Swaps in a minibinder against a sigma-70 family sigma factor

The target was a sigma-70 family RNA polymerase sigma factor from Actinomycetota, possibly just one domain of it.

Target sequence: MPRDPLADPQPLIRRVYSFVAFHMGHGAEAEDVTSDVFERAVRYRESYDPAKGAPITWLLGIARRSIAAAGLPPQVAHSDLDEESDGRNLEEDTLRRFELSVALGRLDERERELVAMRYGAGLSSREIGAVLELDPNAVDVAIHRARARLKEALGPGRASAAAPTARTRSAPAER

Starting binder: MSKKQKVLKAFEKKAKRVKKKVTEEQKEKLKEFEKMIKELKEIVEADGNDAESIFEFITLARQIRIFYRVYLR

This is the structural model for those sequences.
């Protein structure tokens, strides 16, 4: 069991950034919030308790507070499209991210947070339960409901593109 | 010089500046930073213009920027 929660920070940075970007869109603000999360994590790493969960769940606890402190900007308004400006697959991913970002804005705060943890950061139901202090079965029910709301918010015209599947490479959701 | 090459050169310049004043505590982080820059260089040298290549570059460049701010700035 690793004693330093930040022993391998690169994949954690990617997962935390993805989580933050689900809330506020891609771009400089999401990068700034992610950097603040890790600056706090470094400062307070002695408070990490491995009995409470993996390093990612601890970092998302910090991220949740940082996002709340930053407010809830429209996720589309902060999108930096420079990174998705070419290629067939990248263009379709950009369109899916744009539509998903708008649909995420229509969910309530808890629903959006669950989706961000599962699909943005790639957390399992057990890991989400550790962050939210919920039973993993309750997390499964809540995510099922959030997915249904998200599908409704996206509308009928975007069949396969509407699925918020595990696009991220570092931590696919196991459930 | 391409945008990718300009970004890579900027990171290489940052690594040189950090190396001149790195603390003992930061030496392992400097090695990680240099490794990520080397990975970015390989992506730039492959010079792919397809979507997957560009996505890979942007993602790694972002990770390098955040890593620098947290550990080496």

All structures and changes in binding described here were computed, and none was measured.

1. Swapping binder R62->H gave a large predicted loss. R62, on helix 3, had hydrogen-bonded to target Y17, lain against Y17 and E31, and formed a salt bridge with E31. With histidine, the binder could not be placed reliably. Histidine is shorter and mostly uncharged, so it probably could not replace arginine's reach and charge. The starting design was kept.

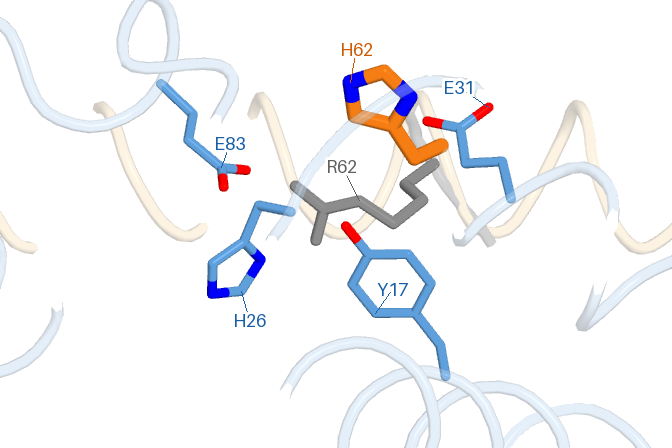
R62->H overlaid on the earlier pose near target Y17, H26, E31 and E83, with the old side chain gray, the new one orange and target residues blue. In every panel, a dashed line is a polar contact in that particular model; the description keeps to bonds found in a majority of the models.

2. Together, binder E32->K, I54->V, I58->L and Y71->H scored far below the starting design. E32, on helix 2, had grazed target A7 and P9. On helix 3, I54 and I58 had lain near target E83, and Y71 against P9 and V42. A polar histidine might suit that last, nonpolar patch poorly, but the variant had no dependable pose and no swap could be singled out.

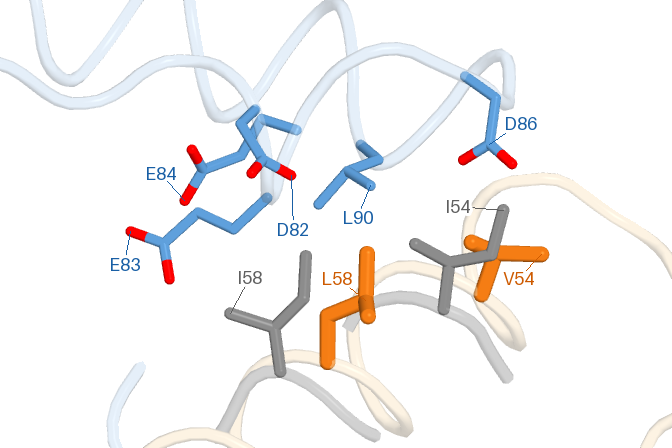
I58->L and I54->V overlaid on the earlier pose, with target D82, E83, E84, D86 and L90.

3. The predicted effect of binder K3->Y was strongly negative. K3, on helix 1, had made no lasting contact with the target, yet the tyrosine variant could not be docked with confidence. The contacts did not explain this.

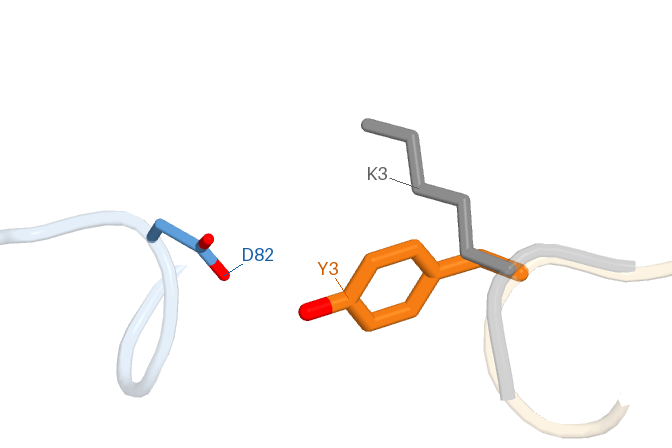
K3->Y overlaid on the earlier pose, with target D82.

4. Binder E28->K was expected to hurt. Neither side chain at this helix 2 position held a contact with the target, although the pose moved. Reversing the charge may have acted indirectly, and the starting design remained the best design so far.

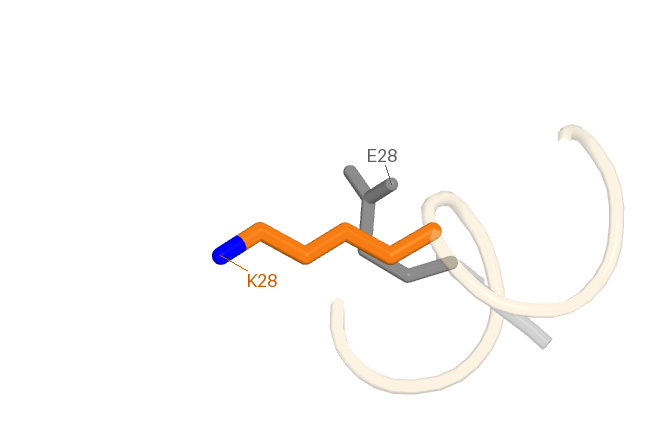
E28->K, with no target residue close enough to draw.

5. A round combining binder I58->H, L60->H, R65->G and F67->Q brought a large predicted loss. Among these helix 3 residues, I58 had rested on target E83, L60 had brushed Q10, R65 had paired with E31, and F67 had covered P9 and I13. No reliable complex emerged. Removing a salt bridge, replacing an aromatic ring with a polar group and putting flexible glycine in a helix were all plausible causes.

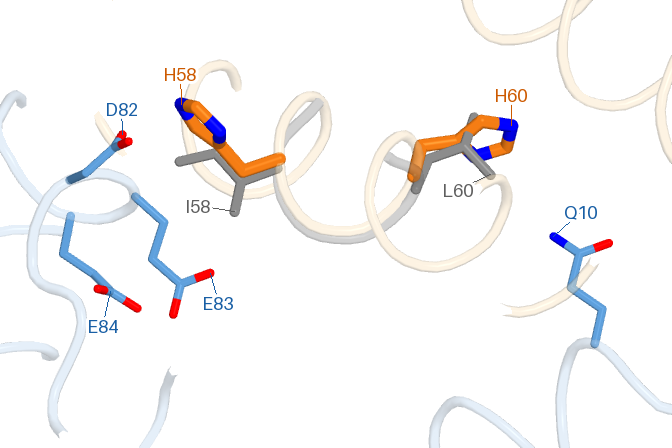
I58->H and L60->H overlaid on the earlier pose, with target Q10, D82, E83 and E84.

6. Binder E32->Q produced a predicted gain. Where glutamate had only skimmed target A7 and P9, glutamine hydrogen-bonded to the backbone of A7. Binder K29 also gained a hydrogen bond to the backbone of target L6, and binder T59 settled against target R14. Glutamine is about the size of glutamate but is neutral and can donate hydrogen bonds, which probably suited a loop with exposed backbone and the acidic D8. Q32 was carried forward in the new best design so far.

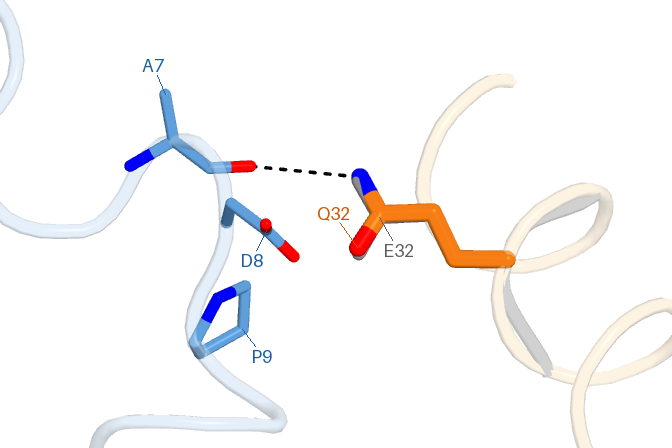
E32->Q, with the old binder overlaid on the new pose beside target A7, D8 and P9.

7. With binder K6->E, Q32->E, I54->V and L60->Y, the design scored far below the best design so far. The restored E32 traded the bond to target A7 for one to Q10 and sat close to the like-charged D8. Binder position 6 stayed off the interface, V54 lost isoleucine's contact with target L90, and Y60 only brushed Q10, as leucine had. The pose shifted, and binder K29, Q63 and R73 lost their links to target L6, Q10 and E39, respectively. Repulsion from D8 would fit round 6, though it was not isolated here.

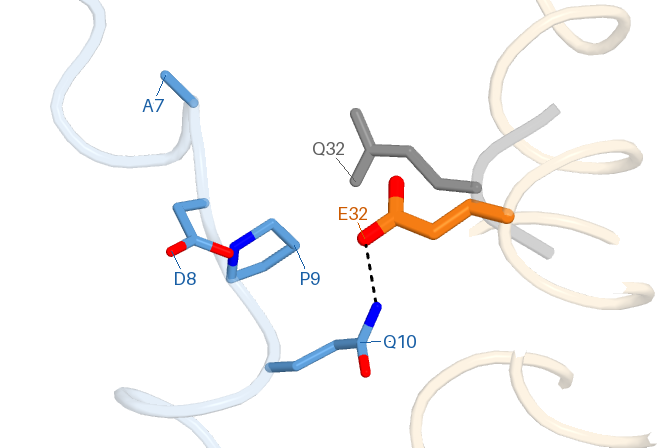
Q32->E with target A7, D8, P9 and Q10.

8. The swaps I58->G, R62->V, Q63->D and Y71->L in binder helix 3 were expected to hurt badly. G58 no longer reached target L90. V62 still lay against target Y17 and E31 but could not hydrogen-bond to Y17. D63 kept glutamine's bond to target Q10 and added a salt bridge with R14, while losing contact with I13. L71 touched target P9 but no longer V42. In the shifted pose, binder R69 met target S35 and binder R73 lost target E39. Shorter side chains seemed to give up more than the new salt bridge returned.

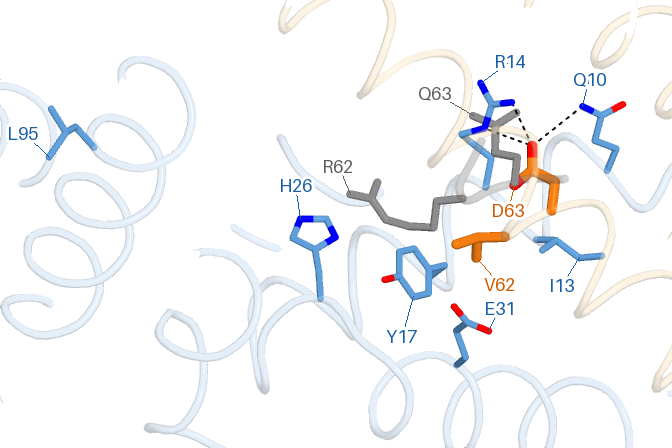
Q63->D and R62->V with target Q10, I13, R14, Y17, H26, E31 and L95.

9. Binder G48->L left predicted binding about the same. This loop position made no steady contact with the target as either residue, so the added nonpolar bulk apparently had nothing to cover. The swap was not kept.

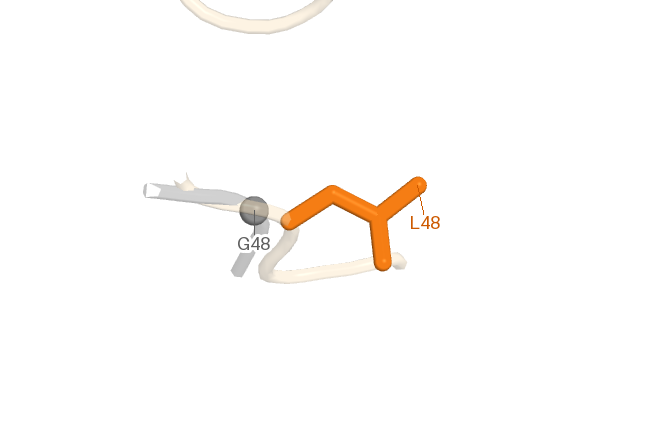
G48->L, with no target residue within drawing range.

10. Binder A10->G, K14->E, Q32->A and F57->L added up to a large predicted loss. Two helix 1 positions that had been clear of the target met it in an altered pose: G10 grazed target L81 and S85, and E14 lay against L81, close to the like-charged D80. L57 touched target L90 as lightly as phenylalanine had. Alanine at binder position 32 could not bond to the target A7 backbone, and binder K29 lost its bond to L6. Both the loosened hold on that loop and the opposed acids may have contributed.

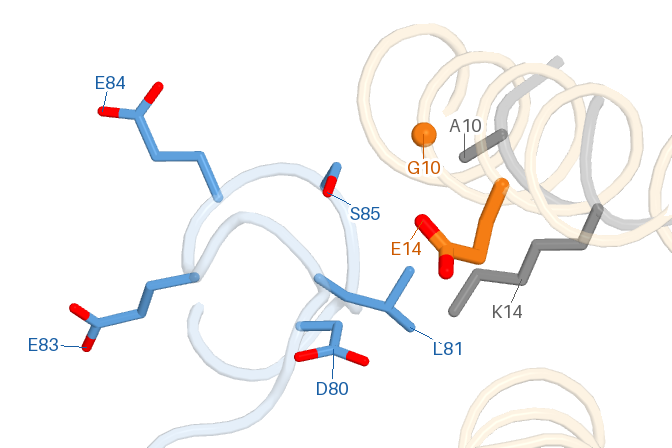
K14->E and A10->G with target D80, L81, E83, E84 and S85.

11. On its own, binder I54->V scored level with the best design so far. Valine, one carbon smaller, still rested on target L90, and binder R69 picked up a contact with target S35. This suggested that I54->V had not by itself caused the losses in rounds 2 and 7. Isoleucine was retained.

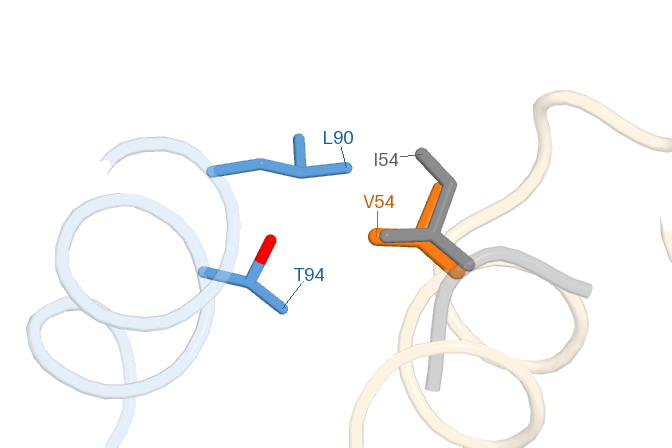
I54->V with target L90 and T94.

12. For binder K14->N, M36->T, E39->Q and T59->Q, the predicted effect was strongly negative. K14 had been off the interface. On binder helix 2, M36 had lain against target Q10 and E39 had just reached it, while T59 on helix 3 had contacted target R14. The variant's placement was too uncertain to interpret. Short, branched threonine may have been a poor substitute for methionine, but it was never tried alone.

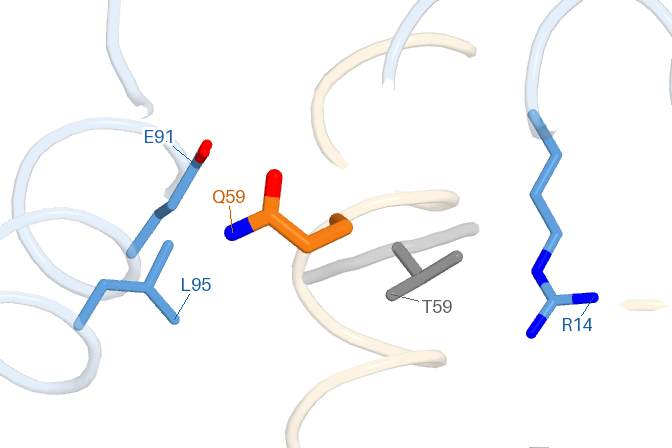
T59->Q overlaid on the earlier pose, with target R14, E91 and L95.

13. Binder K3->Y, now in the Q32 background, scored far below the best design so far. Here K3 had lain against target D86, and tyrosine made no lasting contact. Losing a positive charge near this acidic stretch might have mattered in both rounds 3 and 13, but the D86 contact alone could not explain both, since the starting design lacked it.

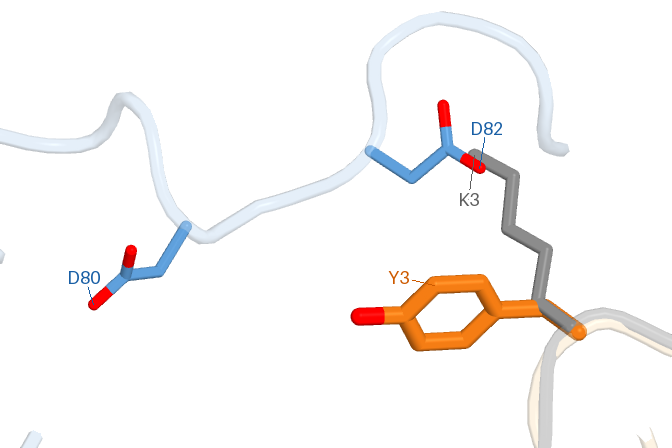
K3->Y, with the old binder overlaid on the new pose beside target D80 and D82.

14. Swapping binder R69->L was expected to hurt severely. R69, on helix 3, had formed a salt bridge with target D32, and the leucine variant found no trustworthy pose. Target D32, D36 and E39 line one acidic helix face, where a nonpolar side chain presumably could not stand in for a long, positive one.

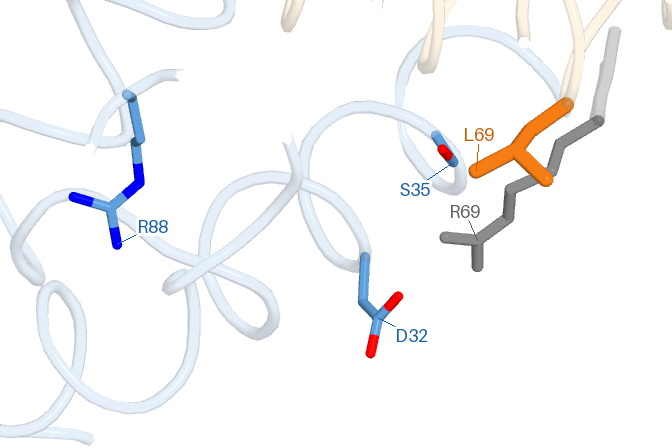
R69->L with target D32, S35 and R88.

15. A large predicted loss followed binder F67->Y. Tyrosine covered target P9 and I13 as phenylalanine had, and binder R69 gained contact with target S35 and salt bridges with D36 and E39. However, binder K29 and Q32 lost their hydrogen bonds to the backbone of target L6 and A7. The extra hydroxyl may have fitted poorly on this nonpolar patch and disturbed the neighboring loop. Phenylalanine stayed.

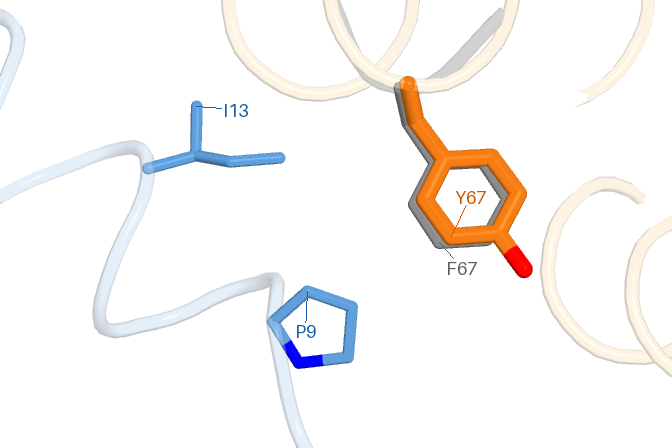
F67->Y with target P9 and I13.

16. Binder K29->Y, A51->S, F55->M and Y71->F together scored above the best design so far. K29, on helix 2, had hydrogen-bonded to the backbone of target L6 and A7. Y29 kept the L6 bond, laid its ring on P9 and hydrogen-bonded to R45. F71 retained tyrosine's contacts with target P9 and V42 and added L6. Binder positions 51 and 55 stayed off the interface. As the pose shifted, binder R69 gained target S35 and a salt bridge with E39, while binder T59 and R73 lost target R14 and E39, respectively. Fuller aromatic cover around L6 and P9 was a plausible explanation, although no swap was isolated. All four were carried forward.

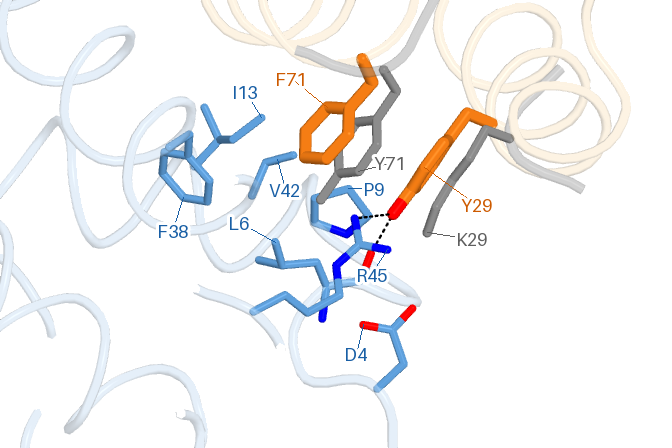
Y71->F and K29->Y with target D4, L6, P9, I13, F38, V42 and R45.

17. The combination of binder V7->R, Q32->I, M36->N and I66->H gave a large predicted loss. V7 had not engaged the target, but Q32 had bonded to the target A7 backbone, M36 had rested on Q10, and I66 had sat against I13, E31 and T34. No convincing pose remained. Isoleucine's side chain cannot hydrogen-bond, and asparagine and histidine are more polar than the residues they replaced, so several swaps could have been responsible.

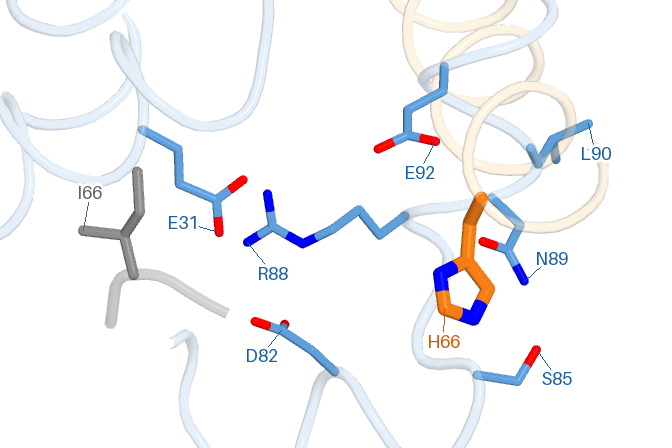
I66->H overlaid on the earlier pose, with target E31, D82, S85, R88, N89, L90 and E92.

The best design overall came from round 16 and carried K29->Y, E32->Q, A51->S, F55->M and Y71->F. It scored far above the start, with a confidently modelled interface.

Final binder: MSKKQKVLKAFEKKAKRVKKKVTEEQKEYLKQFEKMIKELKEIVEADGNDSESIMEFITLARQIRIFYRVFLR

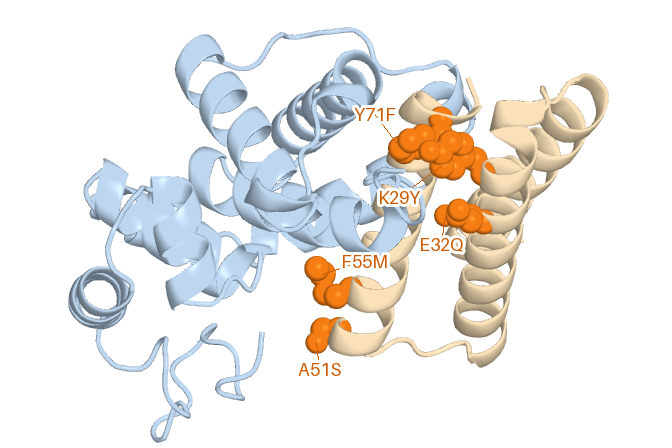
The final complex, with the target pale blue, the binder pale orange and side chains that differ from the start as orange spheres.

For this target, the predictions favor a nonpolar center on binder helix 3: I66 against target I13 and T34, F67 on P9 and I13, V70 on S35, F38 and E39, and F71 on L6, P9 and V42. They favor arginines beside it, with binder R62 hydrogen-bonding to target Y17, R65 pairing with E31, and R69 reaching D32, D36 and E39. At the target's N-terminal end, they favor a neutral hydrogen-bond donor at binder position 32, where glutamine met the A7 backbone. The best design also had binder Y29 spanning target L6, P9 and R45, and binder M36 and Q63 at target Q10. Single swaps directly supported R62, R69, F67 and Q32, while the other interface choices rested on modelled contacts or grouped swaps.

The predictions argue against an acid at binder position 32, a hydroxyl on the ring at 67, histidine at 62 and leucine at 69. They also disfavor tyrosine at binder position 3 and lysine at 28, for reasons the contacts left unclear.